# Single mutations in a minibinder against a periplasmic heavy metal sensor

Target, a periplasmic heavy metal sensor from unclassified Nitrospirota: MKRWAISMLVLGTLGTPGPTSAEKPCDDYPESKRKRCETVWKRINADAASEMAQFGRTQLKRRQEGTISQEQHLRENMAFIKHSAEKRLELLSEQMGKK

Starting design, a 94-residue minibinder: SDAEKAREILRLFGFIADNFEDAVEGGGSKDKLEIFIFYLALLIEAAEIFVDSPELKEFLKRKANEYIDDMIEALEKSDGDYSELKELLRALKV

In silico complex, binder last:
């Protein structure tokens, strides 16, 4: 609910620095917790990196062989990246010890 | 909406750049790093195809170039020989 209003303002003024907080999840934490957040975030990303690389390699092969269209390739890869990002943000929140 | 699509793509640019930089720091293989560069190339293409506003397309291209520069910087800070990956990233700039 609240994200739609913030997103519209941010995109409407994307020549300004406002959007950077949405691009870096650890910026949403107090300074005292940011170092721990960054450590946890790096570990979460490292744990998922092999799966992302494997999926991307498979998808690239399918595009090169002509098994899927350009649009299908784009949509499937974007959906995978989005799903992975959402899952990792949930893990970050859990591991940072929120109530 | 066109703004929602652009915001989503922008967020994913940052996400891919973070993955790439973390993989460089973790000693990731050239092959793995190359796949993240291909992911960024896909997102740039998605911006061209799925975003209708020329102004938003141009904004996303500028942001992509900024992230590409960050990725090149990460490779330069590492001790690895990443000449080919840096050339690939430079070729991707719009």

The site lay mainly on two helical stretches of the target, W41 to L60 and Q70 to L89. Nonpolar residues such as M52, L74, M78 and I81 shared this surface with the basic K42, R57, K82 and R88. The binder met it chiefly through helices 1 and 2. All structures were computed, not measured, and every binding outcome is a prediction drawn from the modelled interface.

Each step made one mutation in the best design so far, and only improvements were carried forward.

## Step 1: E45R

E45R left the modelled interface about as good as before and was not kept. In binder helix 2, E45 had formed a salt bridge with target R63, hydrogen-bonded to Q70 and rested against L74. Arginine only grazed L74, so these polar contacts apparently contributed little.

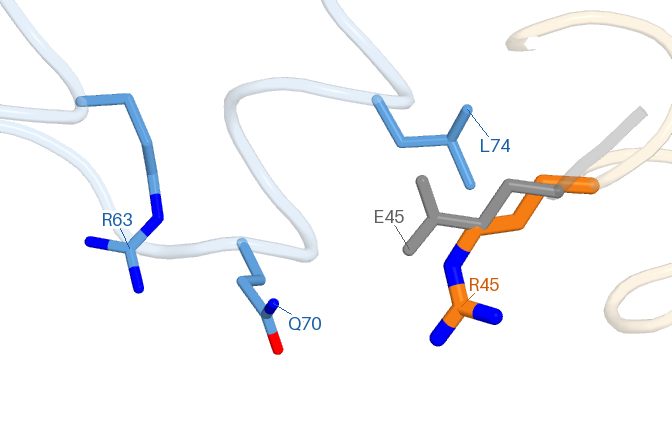
Binder mutation E45R, with the old side chain in gray, the new one in orange and target R63, Q70 and L74 in blue. Throughout, dashed lines are the polar contacts of just the one model drawn; a bond that most other predictions lack is treated as absent in the text.

## Step 2: Y39I

With Y39I, the design was less likely to bind, by the model, and tyrosine stayed. From helix 2, Y39 had hydrogen-bonded to the target backbone at M52 and G56 while lying against M52, N77 and I81. The variant could not be placed reliably. Isoleucine lacks both the reach and the hydroxyl of tyrosine, which probably explains the loss.

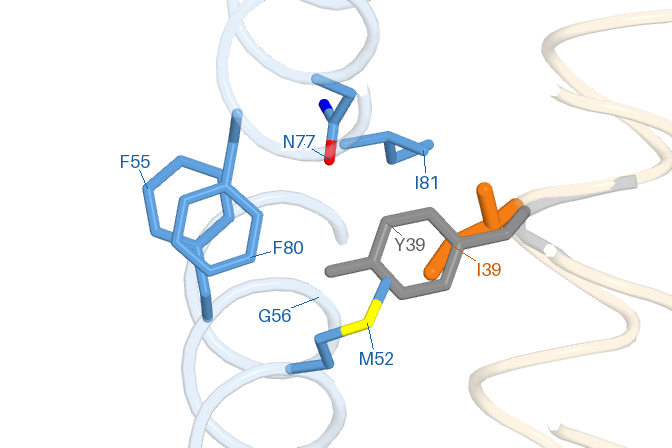
Y39I laid onto the earlier design's pose, among target M52, F55, G56, N77, F80 and I81.

## Step 3: D31I

The modelled interface deteriorated with D31I, which was dropped. D31, in helix 2, had made only marginal contact with target R57, and the variant had no dependable pose. A negative charge near that arginine may have helped, although so faint a contact is weak evidence.

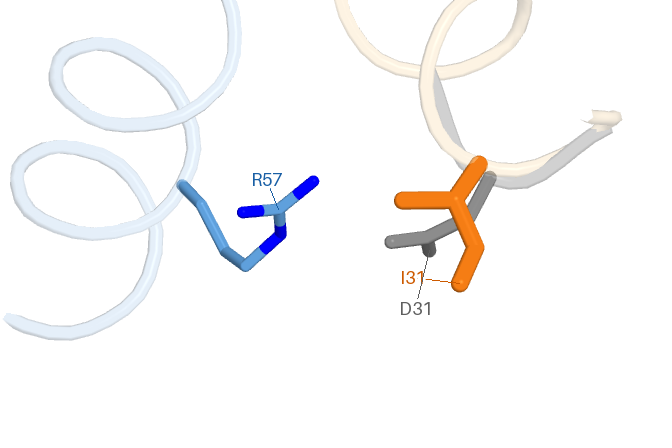
D31I superimposed on the earlier design's pose, near target R57.

## Step 4: E25R

E25R lowered the predicted likelihood of binding and was discarded. E25, in helix 1, had no consistent target partner, and the variant's placement was uncertain, so the contacts did not explain the result. Repulsion between the new arginine and nearby target K42 is one possibility.

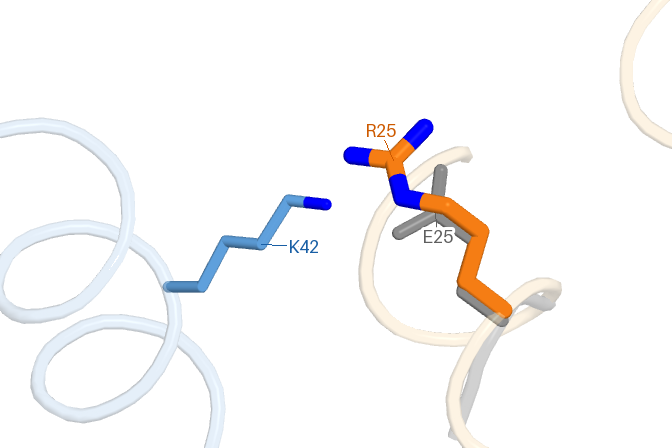
E25R overlaid on the earlier design's pose, with target K42.

## Step 5: L43M

By the model, L43M made binding less likely, so leucine was retained. This helix 2 residue had only brushed target M78, yet the methionine variant found no convincing position on the target. The contacts offered no clear reason.

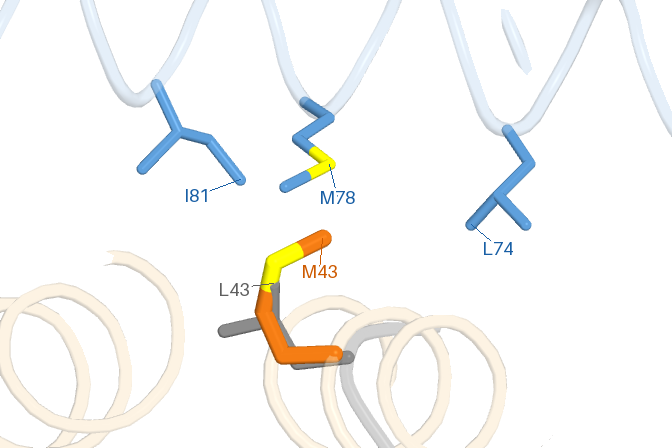
L43M beside target L74, M78 and I81.

## Step 6: E8K

After E8K the modelled interface deteriorated, and the starting design remained the best so far. E8, in helix 1, had lain against target K82 and formed a salt bridge with it. No reliable pose emerged for the variant, plausibly because an attractive pair had become a pair of like charges.

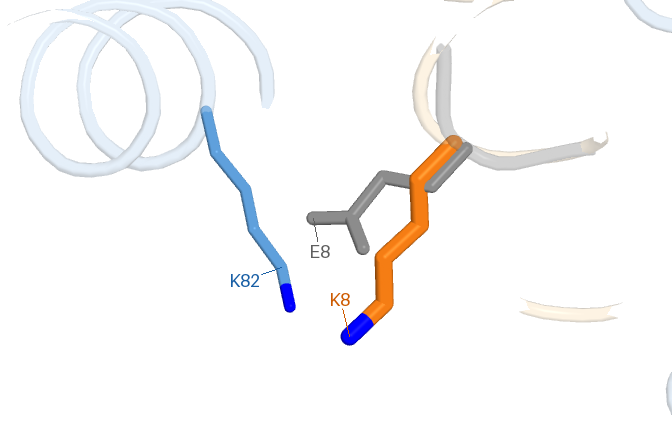
E8K laid onto the earlier design's pose, next to target K82.

## Step 7: F15Y

F15Y made the design far more likely to bind, by the model, and was carried forward. In helix 1, phenylalanine had packed against target W41 and A85, whereas tyrosine met target A22, I81 and A85. Elsewhere, binder D18 gained hydrogen bonds to target W41 and N45, while binder R11 came close to the like charge of target K82.

Tyrosine preserves the aromatic ring and adds a polar tip, which may have seated helix 1 more favorably. No hydrogen bond was seen for the hydroxyl itself, so the contacts only partly explained the large gain.

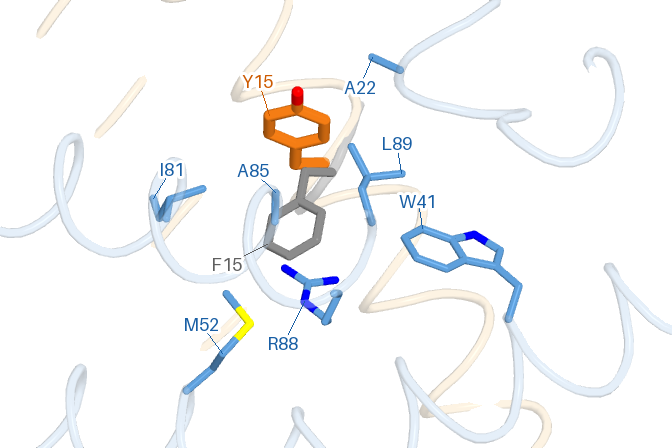
F15Y among target A22, W41, M52, I81, A85, R88 and L89.

## Step 8: G26H

Adding G26H to the F15Y design worsened the modelled interface, and glycine stayed. G26, in helix 1, had made no regular contact with the target. Histidine pressed against target A46, and binder D18 lost its hydrogen bonds to target W41 and N45. The added bulk may have kept this part of the helix from settling closely.

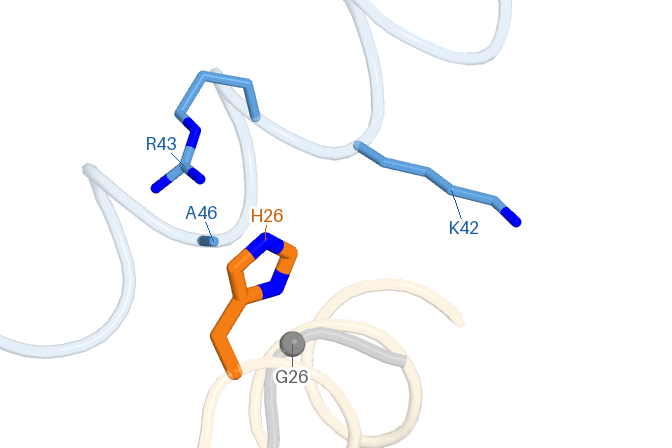
G26H with target K42, R43 and A46.

## Step 9: L10H

L10H left the predicted likelihood of binding essentially unchanged and was not adopted. Neither side chain at this helix 1 position engaged the target steadily, consistent with the neutral result. Packing between binder I49 and target L74 disappeared without evident cost.

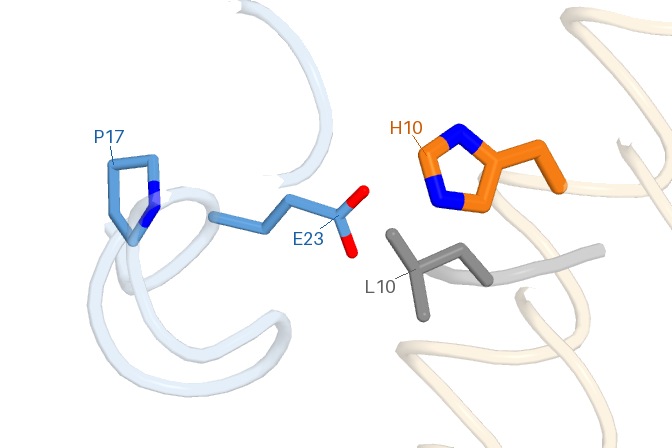
L10H near target P17 and E23.

## Step 10: N19T

The modelled interface improved with N19T, which joined F15Y in the best design so far. Just before this mutation, N19 in helix 1 had only skimmed target N45, A49, M52 and R88. Threonine packed against A49 and hydrogen-bonded to R88, suggesting that its methyl and hydroxyl groups suited this partly polar patch. Binder D31 also gained a salt bridge with target R57, although binder D18 lost its hydrogen bonds to target W41 and N45.

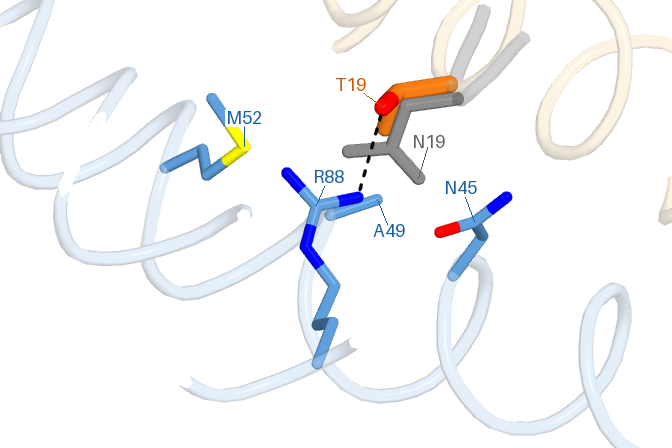
N19T among target N45, A49, M52 and R88.

## Step 11: L10H

On the F15Y+N19T design, L10H made no appreciable difference to the modelled interface and was set aside. Leucine had been in faint contact with target E23, while histidine rested on S21 in the same loop. The salt bridge from binder D31 to target R57 was lost, suggesting that it was not essential to the preceding gain.

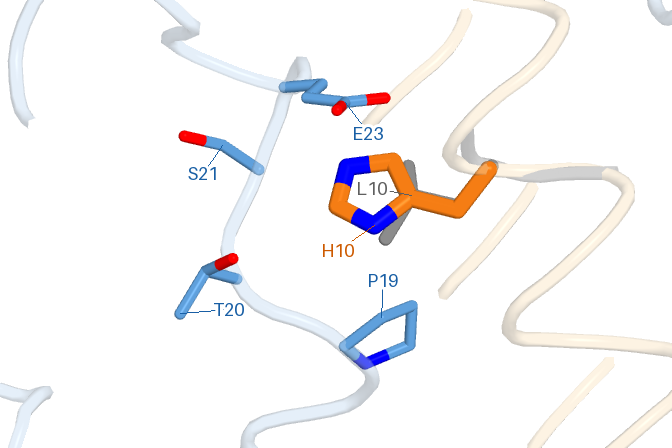
L10H alongside target P19, T20, S21 and E23.

## Step 12: I35D

The I35D variant was less likely to bind, by the model, and was rejected. I35, in helix 2, had covered target A53, G56 and R57. Aspartate still touched A53 and R57 and formed a salt bridge with the latter, but it lost G56, the pose shifted, and binder D31 lost its own bridge to that arginine. The new charge pair apparently could not replace a nonpolar fit against small target residues.

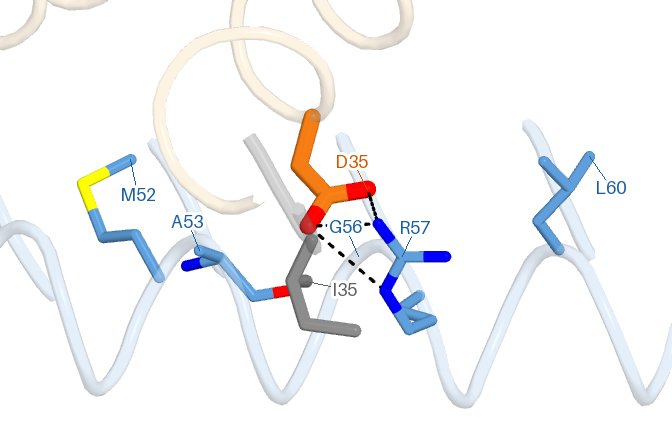
I35D with target M52, A53, G56, R57 and L60.

## Step 13: D18A

Predicted binding held level with D18A, which was not carried forward. In helix 1, D18 had lightly touched target E23 and N45. Alanine packed against E23, as did binder Y67, while the salt bridge between binder D31 and target R57 disappeared. The aspartate thus seemed dispensable in this design.

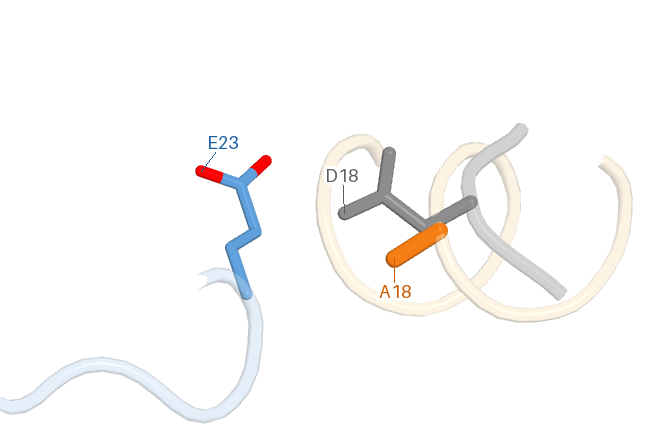
D18A next to target E23.

## Step 14: F38V

F38V neither improved nor worsened the modelled interface, and phenylalanine remained. Both side chains reached target L60 from helix 2, and the variant added a backbone hydrogen bond between binder D31 and target R57. A smaller nonpolar residue appeared sufficient for this contact.

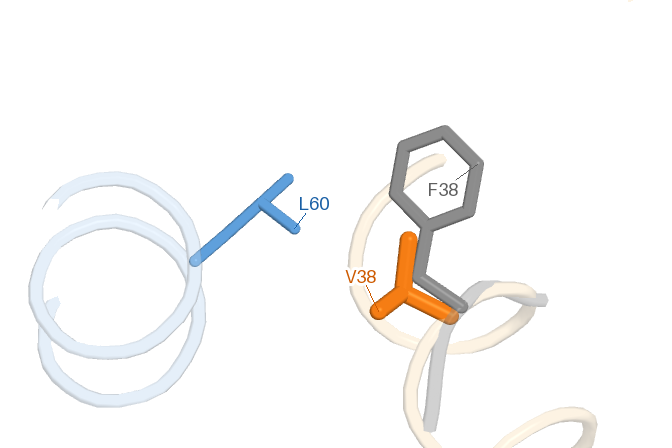
F38V beside target L60.

## Step 15: D22A

With D22A, the model rated binding more likely, and F15Y+N19T+D22A became the best design so far. D22, in helix 1, had sat against target K42 and N45, with a salt bridge to the first and a hydrogen bond to the second. Alanine gave up those bonds but kept the packing and extended it to target A46. Binder L10 settled against target E23, binder E25 against target K42, and binder D18 regained its hydrogen bond to target W41. Binder D31 lost its bridge to target R57.

Alanine is small, favors helices and is cheaper to bury than a carboxylate, so a closer fit may have outweighed the lost polar bonds.

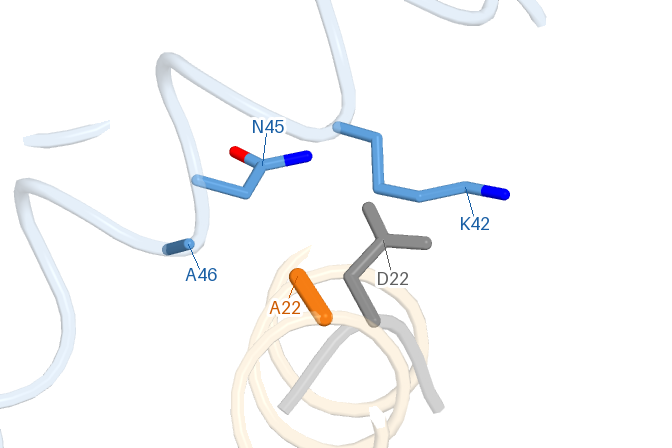
D22A facing target K42, N45 and A46.

## Step 16: K32V

The design was about as likely to bind with K32V, by the model, so lysine was kept. K32, in helix 2, had hydrogen-bonded to target S50 and leaned on A53, whereas valine contacted target A49 and A53. Binder I49 gained packing with target L74, and binder F36 lost it with target A53. These gains and losses may have cancelled.

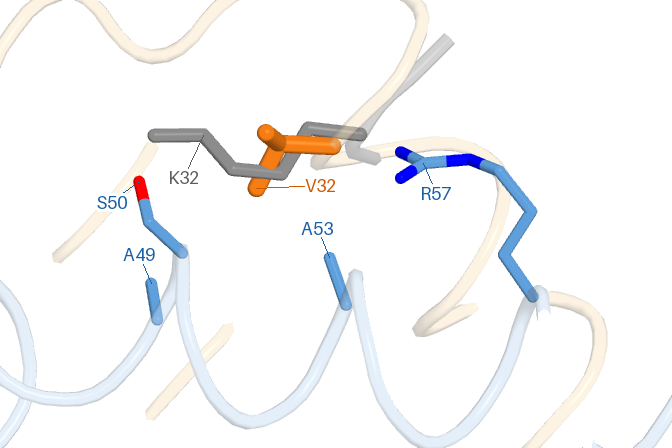
K32V with target A49, S50, A53 and R57.

## Step 17: L42S

L42S produced a comparable modelled interface and was not retained. Leucine, in helix 2, had packed against target L74 and N77, while serine hydrogen-bonded to N77. Binder A46 switched from target M78 to L74, and binder Y15 and I49 gained contact with target I81 and Q70, respectively. The new bond and redistributed packing perhaps compensated for the smaller side chain.

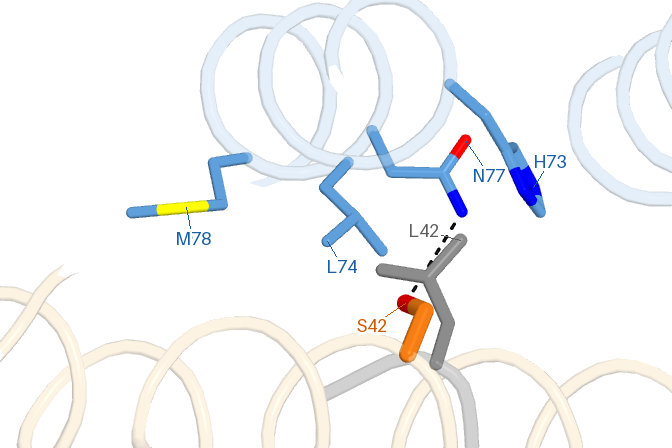
L42S among target H73, L74, N77 and M78.

## Step 18: F38V

In the design carrying D22A, F38V again left predicted binding about the same and was not kept. Valine preserved the contact from helix 2 to target L60, supporting the inference that an aromatic ring was unnecessary here.

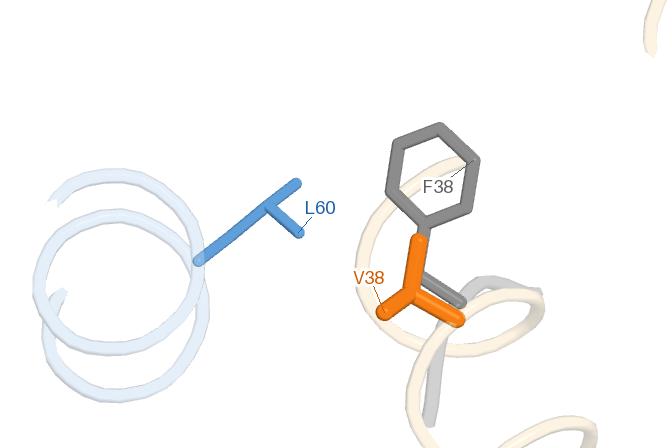
F38V shown with target L60.

## The final design and what the target favors

The best design overall was F15Y+N19T+D22A. By the model, it was far more likely to bind than the starting design, and its interface was predicted with confidence.

Final design: SDAEKAREILRLFGYIADTFEAAVEGGGSKDKLEIFIFYLALLIEAAEIFVDSPELKEFLKRKANEYIDDMIEALEKSDGDYSELKELLRALKV

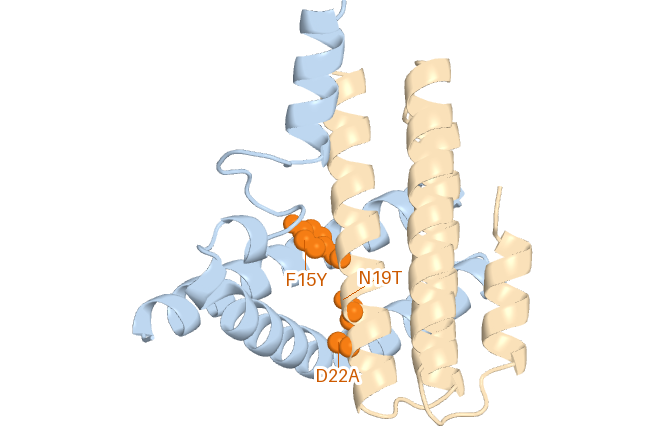
The final complex, with the target in pale blue, the binder in pale orange and the side chains changed by F15Y+N19T+D22A as orange spheres.

On binder helix 1, the predictions favored tyrosine at 15 against target W41 and A85, threonine at 19 to meet both target A49 and R88, and a small alanine at 22 against target K42, N45 and A46. On helix 2, they favored nonpolar isoleucine at 35 over target A53 and G56, and tyrosine at 39, which combined packing with hydrogen bonds to the target backbone. Binder L12, I16, F36 and F50 supplied further nonpolar contacts but were never varied.

Binder positions 10, 18, 32, 38, 42 and 45 tolerated the substitutions tried, without predicted benefit. The predictions disfavored positive charge at binder positions 8 and 25, near target K82 and K42, as well as a bulky histidine at 26, aspartate at 35 and isoleucine at 39. D31I and L43M were also disfavored, for less clear reasons. Overall, they favored closely fitting side chains with well-placed hydroxyls, while an individual salt bridge was a poor guide to predicted binding.